Shaping a minibinder against a Streptomyces helicase associated domain

The starting design is an 87-residue minibinder that lays three helices against a helicase associated domain-containing protein from Streptomyces, possibly a single domain of it. Nothing here is measured: every structure and every effect on binding comes from computational prediction.

Target sequence: MDWQRHYRVLADLVDADGHLPDVAPGVLMDGDDIGKWLQQQKQSDTWTRLLPEQQERLSTLGMQPARPAPAPAVKGGRKTSTAFKRGVQALAQYIDREGHHRVPRGHSEEIAVEGEAAPVAVRLGVFMSNTKARRDKLTHDQRTALTALGIDWA

Starting design: SANMTPEERREVMEFRQRPLERRLRALRRLLGPRSRPFRVMRRLLRDFKRMLRRNRRITPAVFERLDAQSTLIRNIFVRALIRSLDQ

A model of the two together, with the target as the first chain:
């Protein structure tokens, strides 16, 4: 019924994003205000009236507290991959705000990173300069990600 | 946004729409037309465009909805892009 339709839409969002996204009221998907629906399901009187199976389905999608971090407690060996991912996130945010990718050399961009309570500062100007200088050493996936953001020299 | 005219609000959102359309096409190339992030982003962008077209006047309330919609679309794109780097 109406609950099942909204649940399916929410499940599609979770599947696409890998987590339950923070969906504001007024956000539409397939014409439905899925943000308002999600907020209603979180309300105490609504939540307690759901069937146990409905509660379990929503909890499985991530209406629980933050789940444990995915697998790796490994440090050190992933430094380059983490730094590049943060660079890409920061670059995407910069382009969204500024409308271009001409990042000043000394520019630092603050991003919200999952698992970090405070914003993380990324030295985006340095990231752009270093990545361009090493463009011949970028992996196919790294080059593709930069091209998806509109970076010409990748 | 309350300091903007409805026409100015429309211009802002039409300006935001172009990069989202380009990124949707890029996501199609990156992950394929059958991938879930692409399909979900496409559905959300369709509703963004419909909301922009259906509202003759872009009030501050509609502007906030469009802003929230575009923010979700951007987040899905960026997370999909970052996940592609783990492959």

The binder's first helix rests by target D96, T144 and A148. Its second runs along target D12 to A16 and the loop from L28 to G31, while its third reaches from that loop to the target helices bearing K85 and A145. Each new design makes swaps in the template, meaning the best binder so far.

What happens with D47T in the second helix and V78N in the third? The modelled interface deteriorates. Binder D47 hydrogen-bonds to the backbone of target D30 and G31, whereas threonine keeps only the bond to D30 and covers less of the loop. Binder N78 trades valine's contact with target Q89 for a hydrogen bond to D96. Either swap could be responsible, and neither is kept.

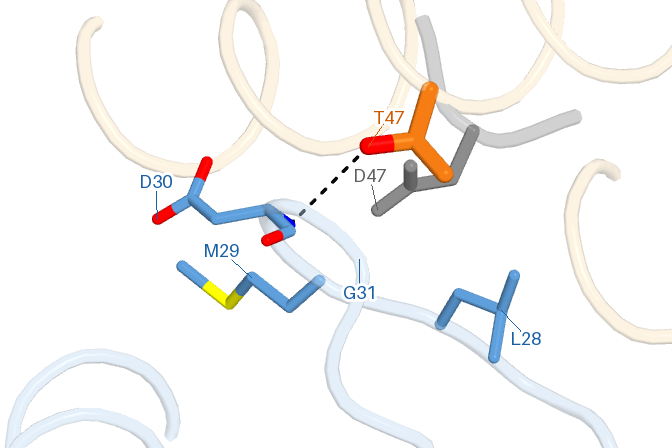
D47T beside target L28, M29, D30 and G31, with the old side chain gray, the new one orange and target residues blue. In every panel, a dashed line is a polar contact in that particular model; the text goes by what most predictions agree on, which may be fewer bonds.

How does the binder fare with L30R in the first helix and L72F in the third? It is predicted to bind more tightly. Leucine 72 touches target L13 and P21, and the larger phenylalanine also reaches V23 and V27, filling more of a nonpolar patch. Where leucine 30 simply leans on target T144, arginine hydrogen-bonds to it and forms a salt bridge with D141. Both swaps plausibly help, and both enter the template.

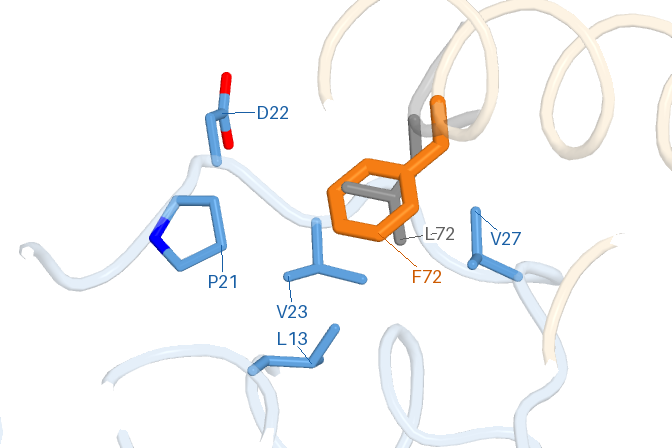
L72F among target L13, P21, V23 and V27.

Does A61E, in the third helix, matter? Predicted binding is essentially unchanged. Neither alanine nor glutamate makes a lasting contact with the target, so the added charge probably has little to act on. The template keeps alanine.

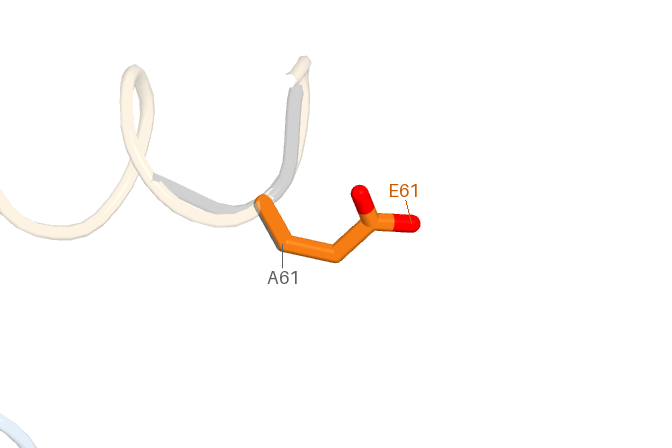
A61E, with the old binder laid onto the new pose and no target residue near enough to draw.

What about R36Y in the second helix, with F72P, R79V and L85Y in the third? This design is expected to be a far weaker binder and is dropped. It cannot be placed reliably on the target, so only the old contacts offer clues. The two binder arginines form salt bridges with target D15 and D17, which tyrosine and valine cannot do. Proline removes the aromatic ring at 72 and may distort the helix, while tyrosine 85 may crowd target F84.

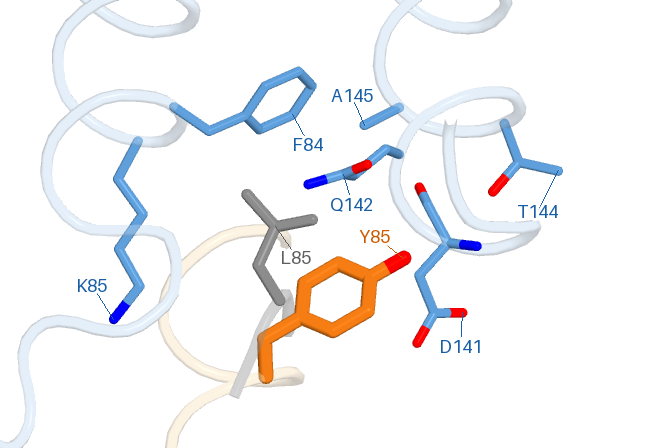
L85Y near target F84, K85 and D141, with the variant laid onto the earlier design's pose.

Where do R23S in the first helix and Q87R at the binder's tail lead? The modelled interface holds about level, and the template stands. Serine gives up arginine's salt bridge with target D96 but hydrogen-bonds to the backbone of A148, perhaps an even trade. Binder residue 87 only grazes target D141 in either form.

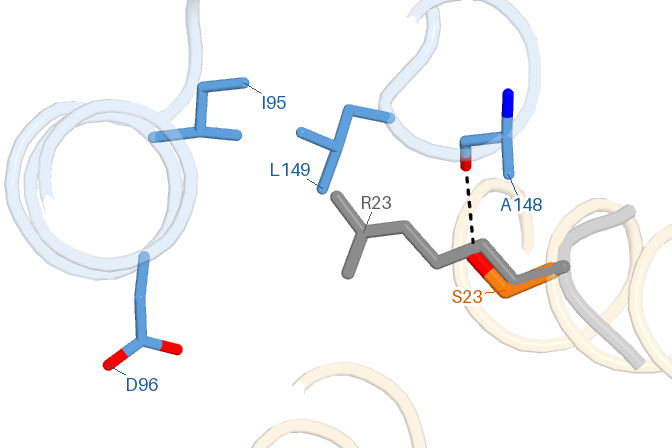
R23S near target I95, D96, A148 and L149.

What follows from M51H in the second helix and L81T in the third? The pair is computed to be unfavorable and is left behind. Binder M51 lies against target L28, which histidine hardly reaches, and the shorter threonine loses L81's contact with target A145. Binder R30 also loses its bonds to target D141 and T144. Putting polar side chains at nonpolar contacts is a likely cause, though the swaps cannot be judged separately.

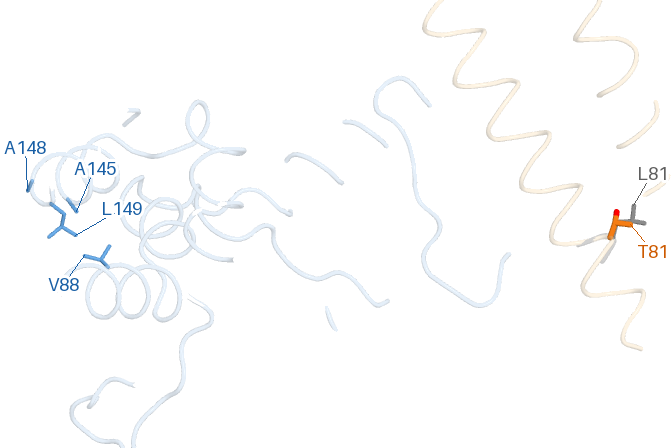
L81T near target V88, A145, A148 and L149.

How do R30E, R46I, R65D and F72W, spread over all three helices, play out? The design is predicted to bind much more weakly and is discarded, with no dependable placement to inspect. In the template, binder R30, R46 and R65 pair with target D141, D30 and D33, respectively. The swaps remove those positive charges and put acids at 30 and 65, which probably brings repulsion. Tryptophan may also be too bulky at 72.

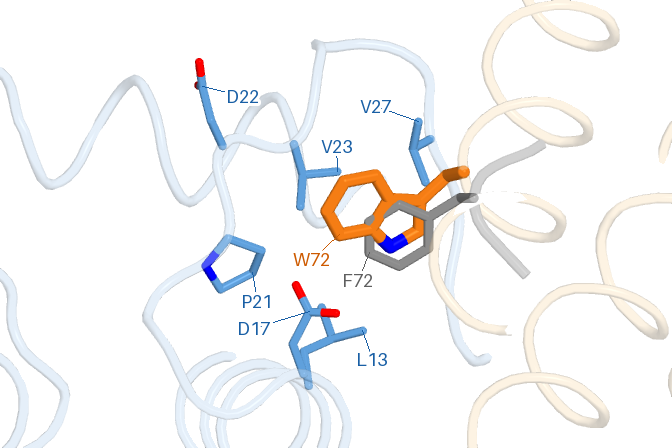
F72W among target L13, D17, P21, V23 and V27.

What do lysines bring, through D47K in the second helix and R74K in the third? The modelled interface deteriorates sharply, so neither stays. Binder D47 sits near the like charge of target D30, which makes a reversal look attractive. Yet lysine loses the backbone hydrogen bonds to D30 and G31, retaining only contact with L28. Aspartate can accept bonds from backbone amides and lysine cannot, which may outweigh the charge. Binder K74 also loses the salt bridge with target D96, so the cost may be shared.

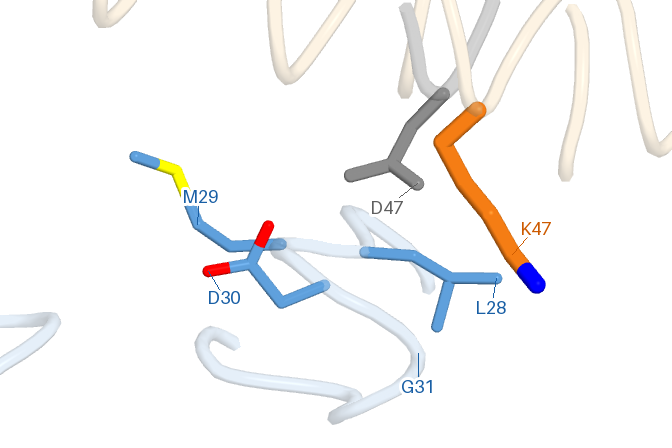
D47K beside target L28, M29, D30 and G31.

Does trimming the second helix's arginine with R50A make a difference? The swap is computed to be roughly neutral and is not adopted. The arginine merely brushes target G31 and alanine finds no regular partner, so there seems little to lose or gain.

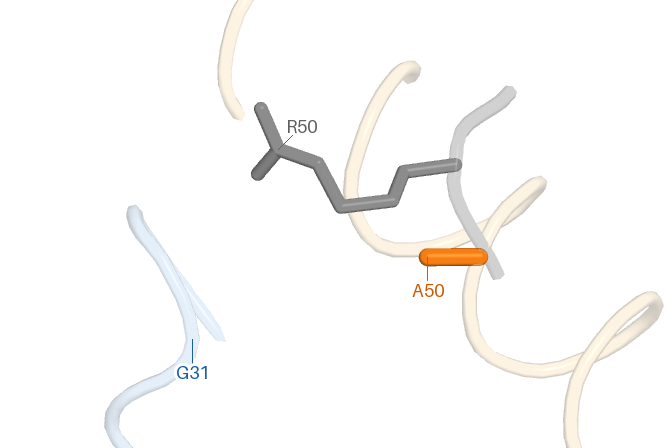
R50A next to target G31.

What comes of R65K and F72I, both in the third helix? A weaker binder is expected, and the template remains. Isoleucine still meets target P21 and V27 but misses L13 and V23, suggesting that it fills the patch less well than phenylalanine. Lysine stays against target G26 but lacks arginine's hydrogen bond to that backbone and its salt bridge with D33. Either loss could matter.

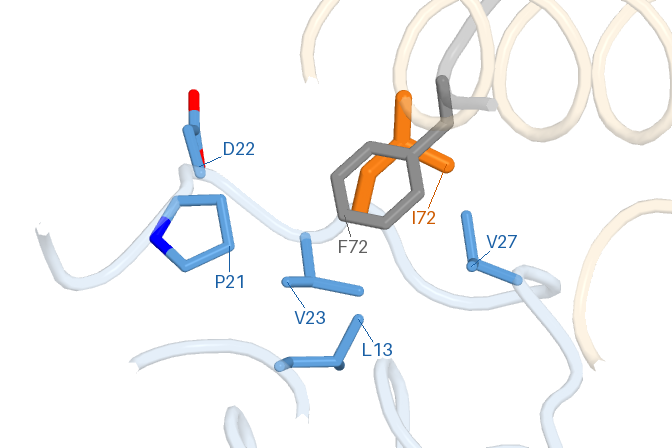
F72I among target L13, P21, V23 and V27.

How does P19M, in the first helix, affect the design? The modelled interface improves, and M19 joins the template. Proline has no consistent contact, while the long, nonpolar methionine reaches target I95. Its neighbors engage too: binder F15 meets target I95, R16 hydrogen-bonds to the backbone of target D96, and R22 touches target G150. Although some contacts elsewhere fade, removing proline may let this helix settle more fully onto the target.

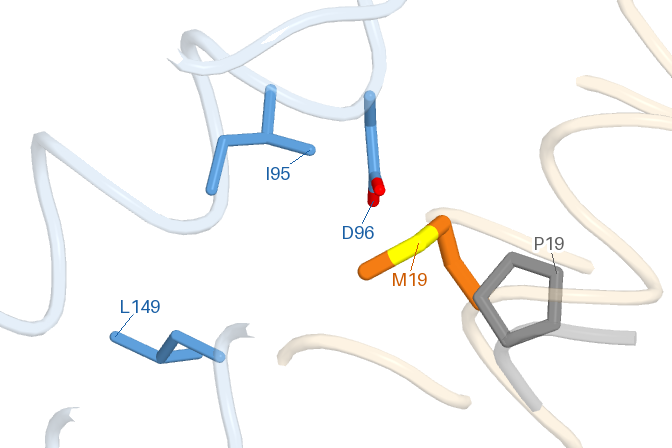
P19M near target I95, D96 and L149.

What results from R23T in the first helix, L44W in the second, and Q69E and L81F in the third? Far weaker binding is predicted, and none is retained. The binder's position is too uncertain to reveal new contacts. Tryptophan may not fit where leucine meets target M29, and glutamate may disrupt glutamine's hydrogen bond to the backbone of target L28. Threonine cannot keep the salt bridge with target D96, and phenylalanine adds bulk by target A145. No single swap can be blamed.

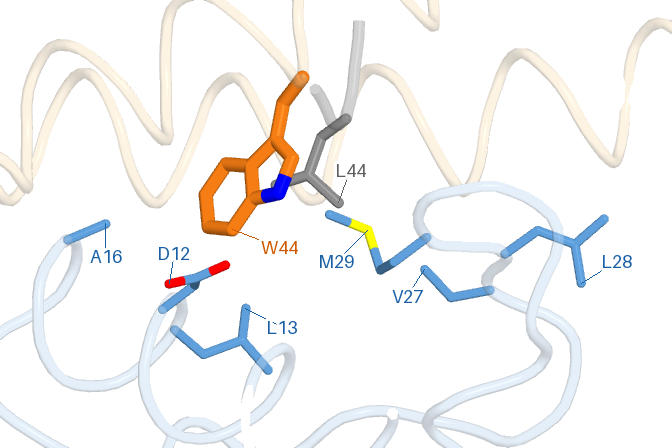
L44W near target D12, L13, A16 and M29.

What does an added hydroxyl do, with F72Y in the third helix? It is computed to be strongly unfavorable, so phenylalanine stays. Tyrosine touches the same target residues, L13, P21, V23 and V27, and the contacts do not explain so large a drop. One possibility is that burying a polar group in this oily patch is costly.

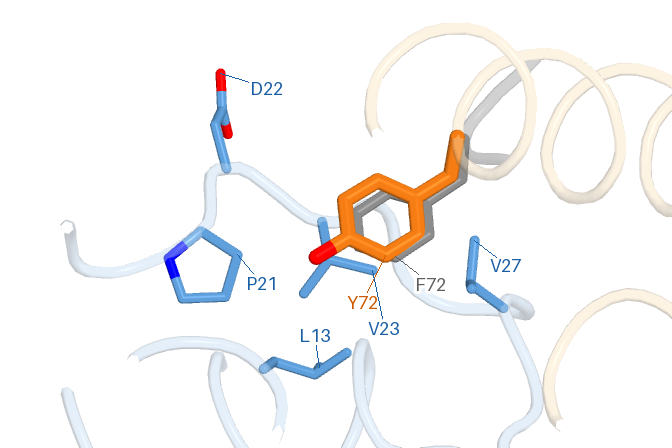
F72Y among target L13, P21, V23 and V27.

How does E7A in the first helix fare alongside L81F, I82L and L85M in the third? This design is expected to be a stronger binder and becomes the template. Phenylalanine 81 adds target T144 to its contact with A145, leucine 82 adds target V88 to K85, and methionine 85 extends beyond target F84 and D141 to T80 and Q142. Residue 7 has no lasting partner either way, so broader packing by the third helix is the likelier cause. L81F is evidently tolerated in this company.

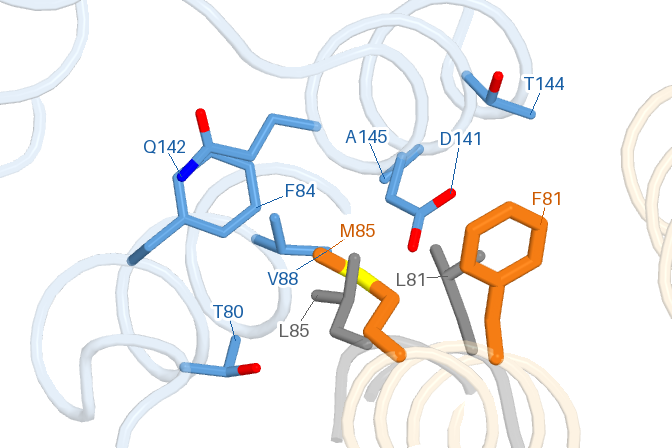
L85M and L81F near target T80, F84, D141, Q142, T144 and A145.

What does reversing a charge with R43E, in the second helix, do? The design is predicted to bind more weakly, and arginine stays. Binder R43 forms salt bridges with both target D12 and D30. Glutamate still touches target M29, but it loses both bridges and sets a negative charge beside D30, which probably accounts for the decline.

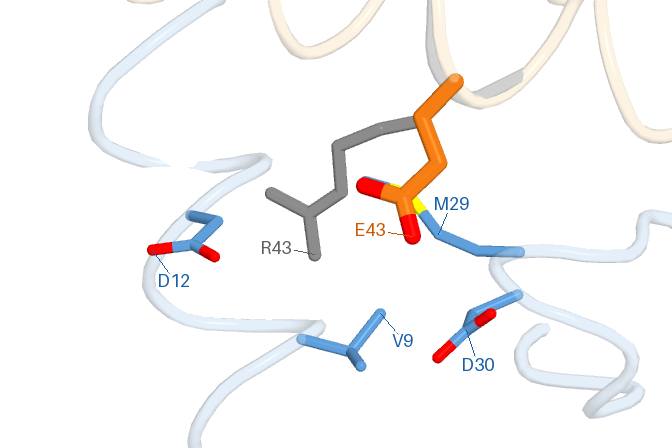
R43E beside target D12, M29 and D30.

The best design overall carries E7A, P19M, L30R, L72F, L81F, I82L and L85M. Its interface is modelled with confidence, and it is predicted to bind far more tightly than the starting design.

Final design: SANMTPAERREVMEFRQRMLERRLRALRRRLGPRSRPFRVMRRLLRDFKRMLRRNRRITPAVFERLDAQSTFIRNIFVRAFLRSMDQ

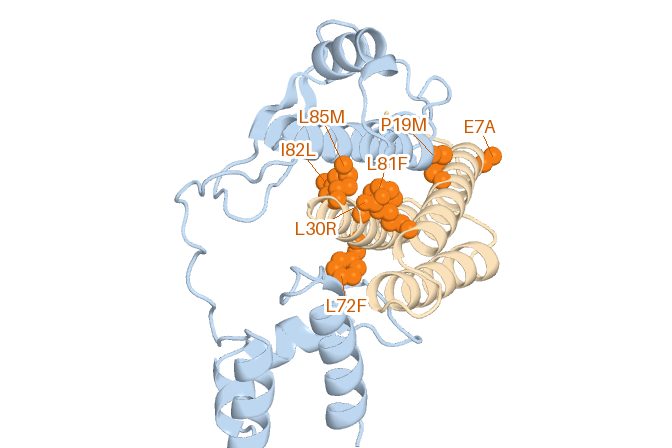
The whole final complex, with the target pale blue, the binder pale orange and the side chains that differ from the start as orange spheres.

Against this target, the predictions favor well-fitted nonpolar side chains flanked by arginines. Binder position 72 does best with phenylalanine against target L13, P21, V23 and V27. Methionine at 19 appears to draw the first helix into the interface, and F81, L82 and M85 are favored as a group. Arginine at 43 suits target D12 and D30, while those at 30, 36, 74 and 79 pair with other target acids, though their effects are not isolated. Aspartate at 47 seems worth keeping for its bonds to the target loop's backbone.

The predictions argue against an acid at 43 or tyrosine at 72. Less directly, since these come with other swaps, they disfavor proline, tryptophan or isoleucine at 72, an acid at 30 or 65, and polar side chains at 51 and 81.